# Substitutions in a minibinder against an antitoxin Xre/MbcA/ParS-like toxin-binding domain-containing protein from Dactylosporangium

Target sequence: MTVGVLSTSGIDRCVALLGEELTAYIAGAASVGEFHRWRTDRVRWSQFAVRIQGAVEVADTFARANRLGAAAGWLREVGAAGVAGRSPARLLREATGDTFKRVLDSAERFTRR

Starting binder sequence: SEKDEEIRQKAEILIDFIARRMRYSEDGAIVREGEEVIRRAKEYLRRGEVDEAFQLANQFLEFLNAQ

Backbone model:
Amino acid sequence: MTVGVLSTSGIDRCVALLGEELTAYIAGAASVGEFHRWRTDRVRWSQFAVRIQGAVEVADTFARANRLGAAAGWLREVGAAGVAGRSPARLLREATGDTFKRVLDSAERFTRR
Amino acid sequence: SEKDEEIRQKAEILIDFIARRMRYSEDGAIVREGEEVIRRAKEYLRRGEVDEAFQLANQFLEFLNAQ
């Protein structure tokens, strides 16, 4: 366990569940390459730890409903979390406090259907 | 401070993530540990110890992610 920062297990889990491109986007990186450079810079990890954990929470919500395969598509779908013009992934990337609750509540509602 | 308020908000978000995980967990030992982590993190926040709250919550989520 890496002291004081998001460890590689959370990032690795997010990549395993959602892929590198979506993970990098949600983390706030301009590209997968930029995100790879961030992963080696422990000072930056706290800057995106919450975003990555939010993405993991969405993926776990889909997995609990036995619908993990739909998670990445749902995260990319503009308007899926009830905000016009914004995908759930975009909302996680913006990282405001209320958006995490909105996205997670929306994922729970979607997966119960 | 502005920096402290930002860290407090992040810690509160992580605490909510833990709480959501605990509601769905079938492992009673993990649930008991998670409830203790939430209690301790909230106590840190009450004392204004925002870095400690964030680190505790983050470390527990990383533990859960490794399971």

All structures are modelled, and every statement about binding is a prediction drawn from them rather than a measurement.

## Round 1: L14N

The binder substitution L14N is predicted to destabilize the complex severely. In the starting design, L14 on the binder's first helix rests against target V50, whereas the variant cannot be docked reliably. A small polar amide is probably a poor partner for this nonpolar surface. The starting design remains the incumbent.

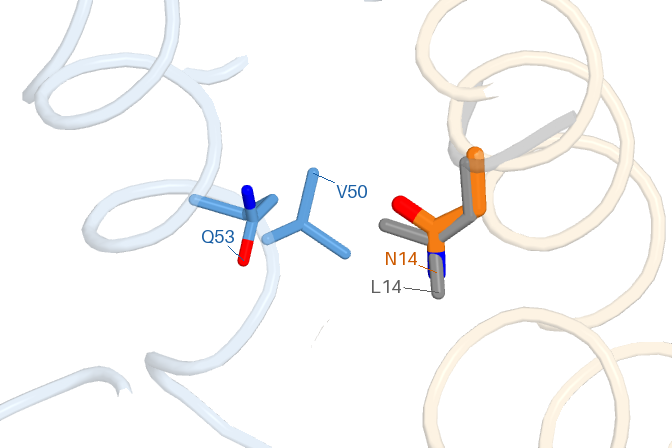
L14N overlaid on the earlier pose near target V50 and Q53, with the old side chain gray, the new one orange and target residues blue. Only one of the repeated predictions is pictured each time, with dashes for its possible hydrogen bonds; a bond that most other predictions lack is treated as absent in the text.

## Round 2: E62R

E62R is predicted to be deleterious. From the binder's third helix, E62 lies against target L6 and S7 and hydrogen-bonds to S7, S9 and the G10 backbone. Arginine retains only packing against S7, and binder N65 loses touch with target G10. This site seems to want a hydrogen-bond acceptor, a role arginine's side chain cannot fill. The glutamate stays.

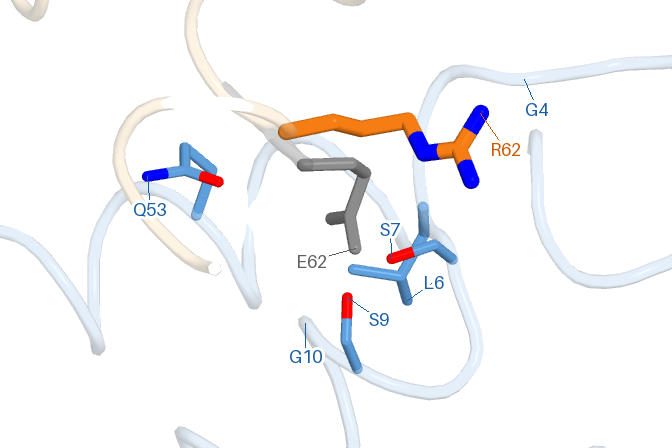
E62R with target S7, S9 and G10.

## Round 3: E62D

Shortening the same residue with E62D is predicted to be neutral. Aspartate gives up the packing and the bond to target G10, but still hydrogen-bonds to S7 and S9. Together with the arginine result, this suggests that the carboxylate matters more than its reach. The incumbent is unchanged.

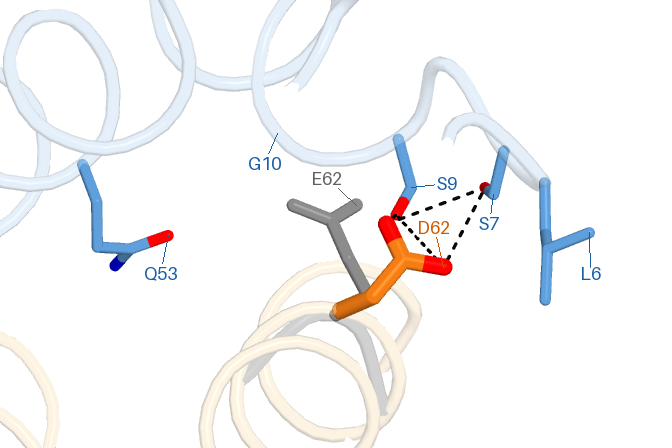
E62D beside target S7, S9 and G10.

## Round 4: R21E

A large destabilization is predicted for R21E. Binder R21, on the first helix, forms salt bridges with target E57 and D60, despite the nearby positive charge of target R13. The variant has no dependable placement, plausibly because glutamate turns attraction to the acidic pair into repulsion. It is discarded.

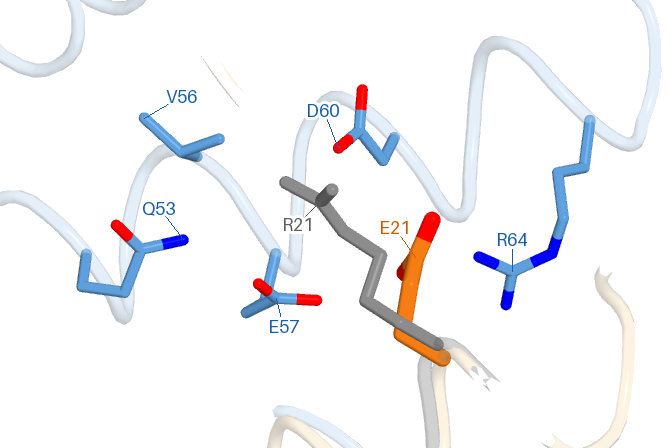
R21E superposed on the earlier pose, with target E57 and D60.

## Round 5: L14Y, Q55F and N58Y

Together, L14Y, Q55F and N58Y are predicted to be neutral. Binder Y14 preserves the contact with target V50, adds Q53 and hydrogen-bonds to the A49 backbone. On the third helix, Y58 trades asparagine's bond to the target V5 backbone for one to the S7 backbone and lies against L6, while F55 finds no lasting partner. Binder K10 loses contact with target V50. Position 14 can apparently accommodate a ring in this combination, but none of the substitutions is kept.

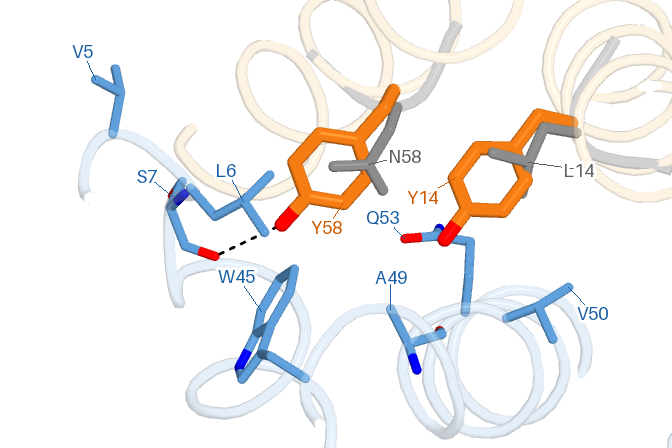
L14Y and N58Y with target L6, S7, A49, V50 and Q53.

## Round 6: L14I, R20Q and N58F

The combination of L14I, R20Q and N58F is predicted to be strongly deleterious and is dropped. Binder R20, on the first helix, lies against target L104 and forms salt bridges with D105 and E108; glutamine offers only a hydrogen bond to E108. Binder I14 still meets target V50, and F58 exchanges the V5 backbone bond for packing against A49. The lost charge is a plausible cause, though it is not tested alone.

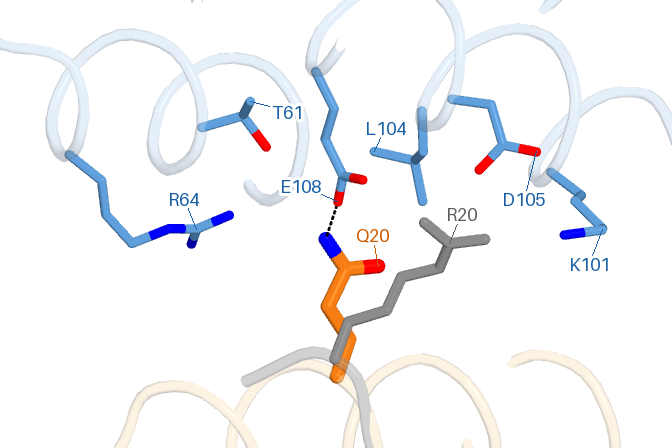
R20Q with target L104, D105 and E108.

## Round 7: R20K

R20K is predicted to leave stability essentially unchanged. Lysine keeps the salt bridge to target E108 but loses D105 and L104, and sits near the like charge of R64 instead of K101. Elsewhere, binder N58 and E62 gain hydrogen bonds to target Q53. A positive charge that reaches E108 may be sufficient here. The incumbent retains arginine.

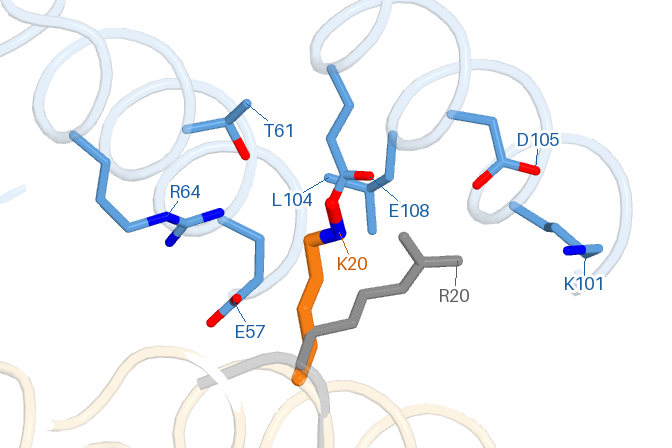
R20K among target R64, K101, D105 and E108.

## Round 8: L14P, Y24F and F54Y

With L14P, Y24F and F54Y, the complex is predicted to be greatly destabilized. In the incumbent, binder L14 meets target V50, binder Y24 lies against target R64, and binder F54 only grazes V50. The variant yields no trustworthy arrangement and is rejected. Proline is the likeliest cause because it disrupts helices, although the other substitutions may contribute.

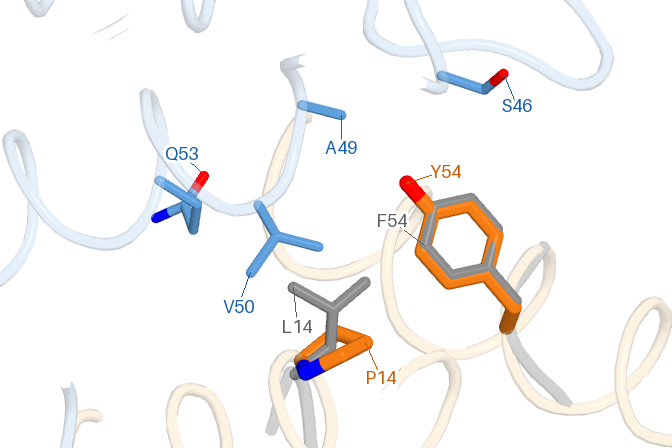
L14P and F54Y laid onto the earlier pose, near target A49, V50 and Q53.

## Round 9: R21E, F54L and N58E

Combining R21E, F54L and N58E is predicted to be highly deleterious. The binder's position on the target again becomes uncertain, so no new contacts can be read. Reversing the charge opposite target E57 and D60 produces such a loss by itself in round 4, leaving the effects of F54L and N58E unknown. The incumbent stands.

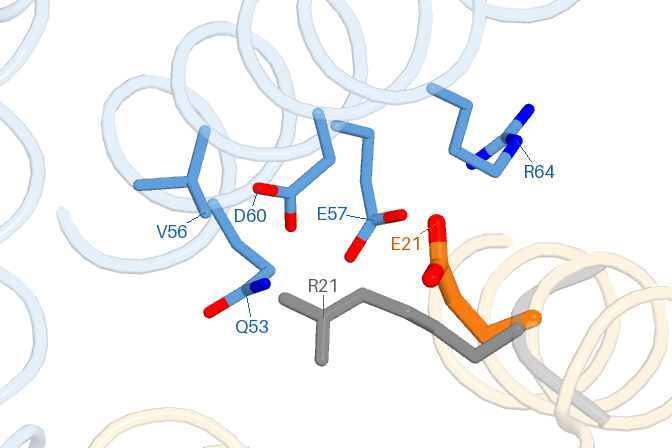
R21E overlaid on the earlier pose beside target E57 and D60.

## Round 10: Y24W

The prediction for Y24W is neutral. Tryptophan on the binder's first helix lies against target R64 just as tyrosine does. The larger ring finds no additional partner, so extra bulk appears to offer little, and it is not adopted.

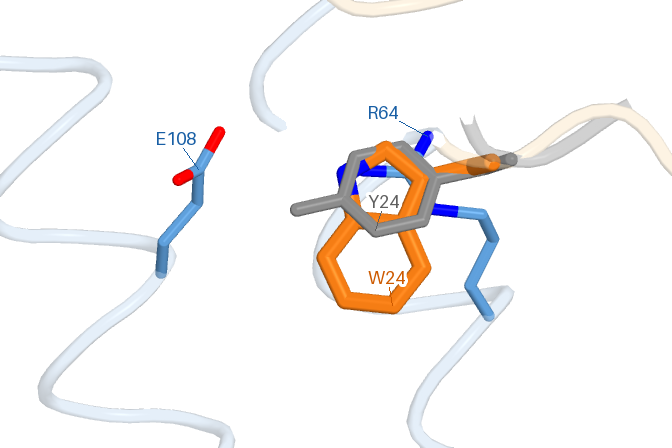
Y24W with target R64 and E108.

## Round 11: R20Q, N58S and E62D

R20Q, N58S and E62D are jointly predicted to destabilize the complex substantially. Binder Q20 again replaces the salt bridges with a hydrogen bond to target E108. Binder S58 has no persistent contact, and D62 keeps only a backbone-mediated bond with target S9. Since E62D alone is predicted to be neutral and R20Q also appears in round 6, suspicion falls on the lost charge, but weakened third-helix contacts could share responsibility. The set is discarded.

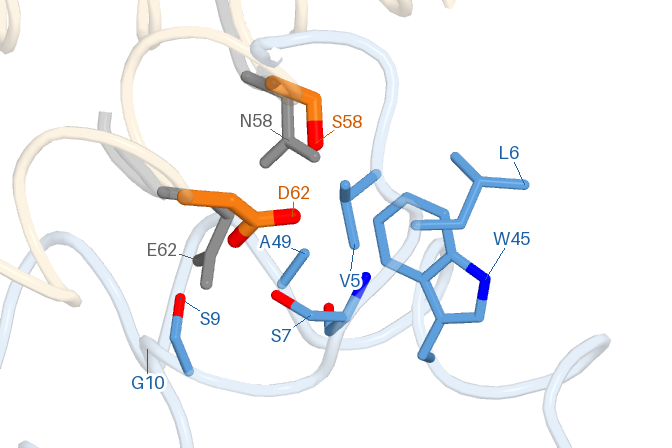
E62D and N58S near target V5, S7, S9 and G10.

## Round 12: K10F

K10F is predicted to stabilize the complex. Lysine on the binder's first helix touches only target V50, whereas phenylalanine spreads across S46, Q47 and V50. Binder F54 also settles against V50, and binder E62 and N65 gain contacts with target S9. A broad nonpolar ring probably covers this helical surface better than a flexible, charged chain. This variant becomes the incumbent.

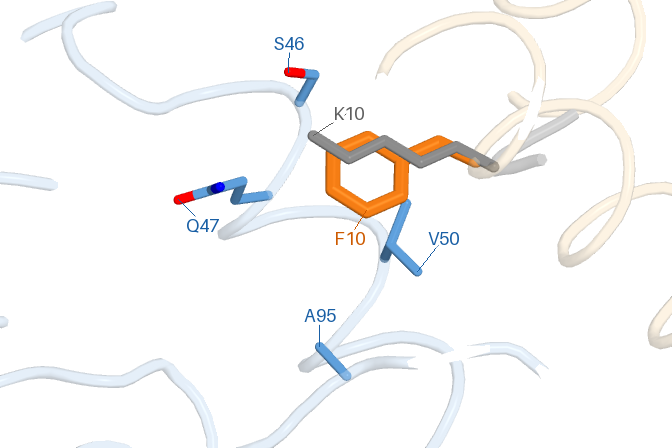
K10F with target S46, Q47 and V50.

## Round 13: E6Q, R20L and R21D

A severe penalty is predicted for E6Q, R20L and R21D, which are not retained. Binder E6 only brushes target Q47, but the two arginines pair with target D105 and E108 and with E57 and D60, respectively. No credible docking emerges for the variant. Removing both positive charges and putting an acid opposite acids is the probable explanation, though the individual effects cannot be separated.

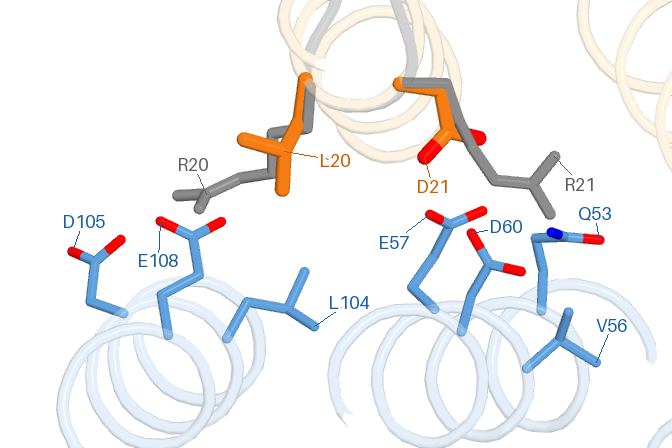
R20L and R21D superposed on the earlier pose, with target E57, D60, D105 and E108.

## Round 14: Y24H

Y24H is predicted to be beneficial. In the current incumbent, binder Y24 lies against target R64 and hydrogen-bonds to E108. Histidine gives up the E108 bond but both packs against R64 and hydrogen-bonds to it. Unlike tyrosine or tryptophan, its ring has a nitrogen that can accept a bond from arginine, which may explain the gain. H24 joins F10 in the new incumbent.

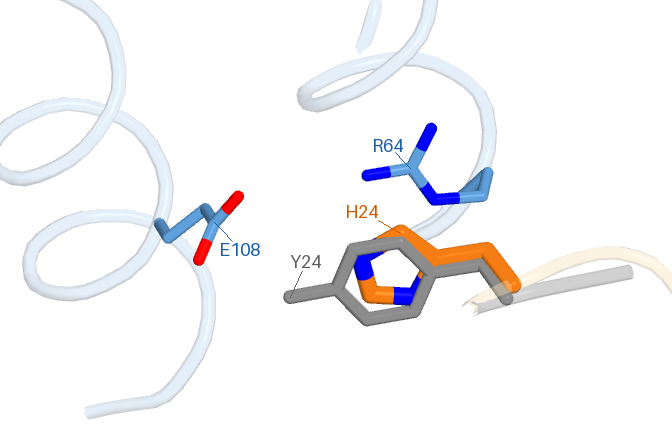
Y24H beside target R64 and E108.

## Round 15: K3E, E6I and F17M

As a group, K3E, E6I and F17M are predicted to stabilize the complex. Binder K3 has no stable partner, whereas E3 forms a salt bridge with target R42 and touches V43. Binder D4 and I7 also engage R42, and I7 meets V43, while position 6 remains marginal. Binder M17 keeps phenylalanine's contacts with target Q53, G54 and F100 but loses E57 and L104. The start of the first helix seems better seated, although no single substitution can be credited. All three enter the incumbent.

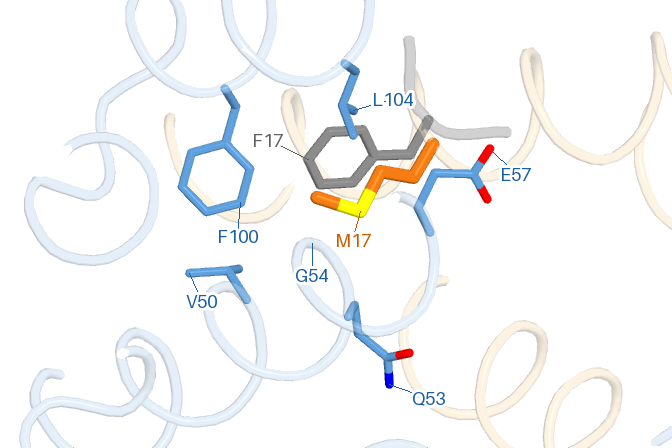
F17M with target Q53, G54, E57, F100 and L104.

## Round 16: L61I

The conservative substitution L61I is predicted to be deleterious. Either side chain on the binder's third helix meets target Q53, but with isoleucine, binder E62 loses its backbone-mediated bonds with target S9, and binder N65 no longer rests against S9. Branching close to the backbone may shift the helix enough to disturb these neighbors. Leucine is retained.

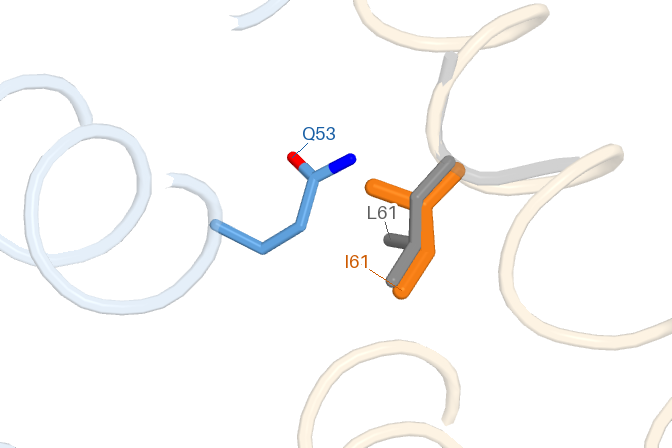
L61I next to target Q53.

## Round 17: I7Y, I13L and E62W

I7Y, I13L and E62W are predicted to destabilize the complex sharply. Binder Y7 loses isoleucine's contacts with target R42 and V43, and the salt bridges from binder E3 and D4 disappear. Binder L13 stays against target G97 and F100, exchanging T96 for V50 and K101. Binder W62 packs widely, including against target I11 and I52, but makes none of glutamate's hydrogen bonds. The added packing apparently cannot offset these losses, whose separate costs are unknown. The incumbent holds.

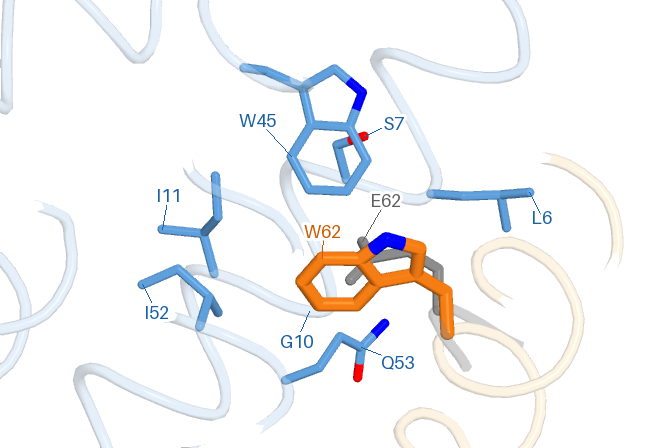
E62W among target S7, G10, I11, I52 and Q53.

## Round 18: E3K

The reversion E3K is predicted to be neutral. Binder K3 loses the salt bridge to target R42 but still touches V43. That bridge therefore seems dispensable, and the predicted gain in round 15 may owe more to E6I, F17M or both. The incumbent keeps E3.

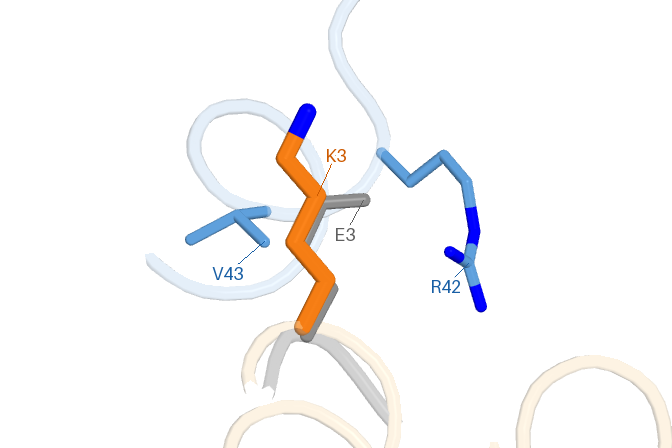
E3K with target R42 and V43.

## Round 19: F10A

F10A is predicted to destabilize the complex. Alanine only skims target S46 and V50, where phenylalanine covers both along with Q47, and binder I13 loses target T96. Minor contacts gained elsewhere do not compensate. This suggests that the benefit of F10 comes from the ring's coverage rather than simply from removing lysine's charge. Phenylalanine stays.

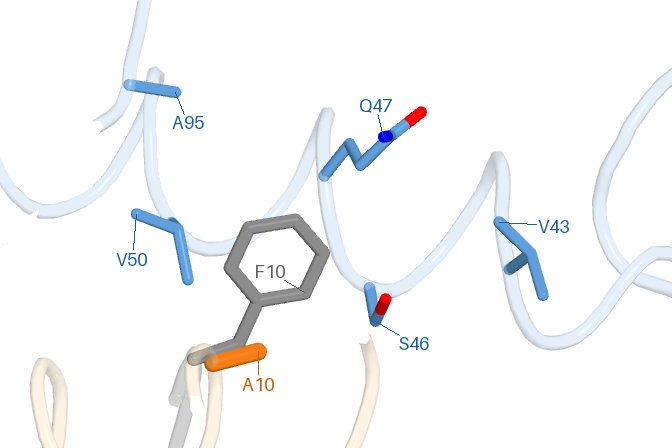
F10A with target S46, Q47 and V50.

## The final design and the target's preferences

The best design is the incumbent from round 15, carrying K3E, E6I, K10F, F17M and Y24H. It is predicted to form a much more stable complex than the starting design, with a confidently modelled interface.

Final binder sequence: SEEDEIIRQFAEILIDMIARRMRHSEDGAIVREGEEVIRRAKEYLRRGEVDEAFQLANQFLEFLNAQ

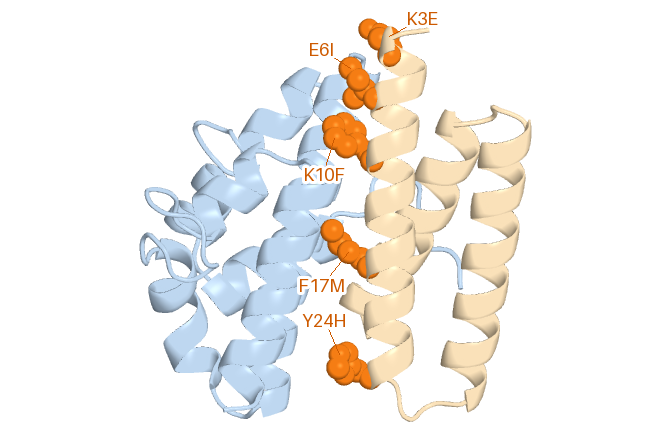
The final complex, with the target pale blue, the binder pale orange and side chains that differ from the start as orange spheres.

The predictions favor a nonpolar face on the binder's first helix. Position 10 benefits from a large ring over target S46, Q47 and V50, and position 14 suits leucine against V50, with tyrosine tolerated in one combination. Binder I13 and M17 meet target F100, and binder I7 meets target R42 and V43, although these positions are never varied alone.

Farther along that helix, the models favor arginine at 21 opposite target E57 and D60, arginine or lysine at 20 near target E108, and histidine at 24 against target R64. On the third helix, they favor leucine at 61 against target Q53 and a carboxylate at 62 for target S7 and S9. The charge at binder position 3 appears to matter little.

The predictions argue against asparagine at 14, an acid at 21, alanine at 10, isoleucine at 61 and arginine at 62. On the weaker evidence of combined substitutions, they also disfavor proline at 14, an uncharged residue at 20, and bulky aromatics at 7 and 62.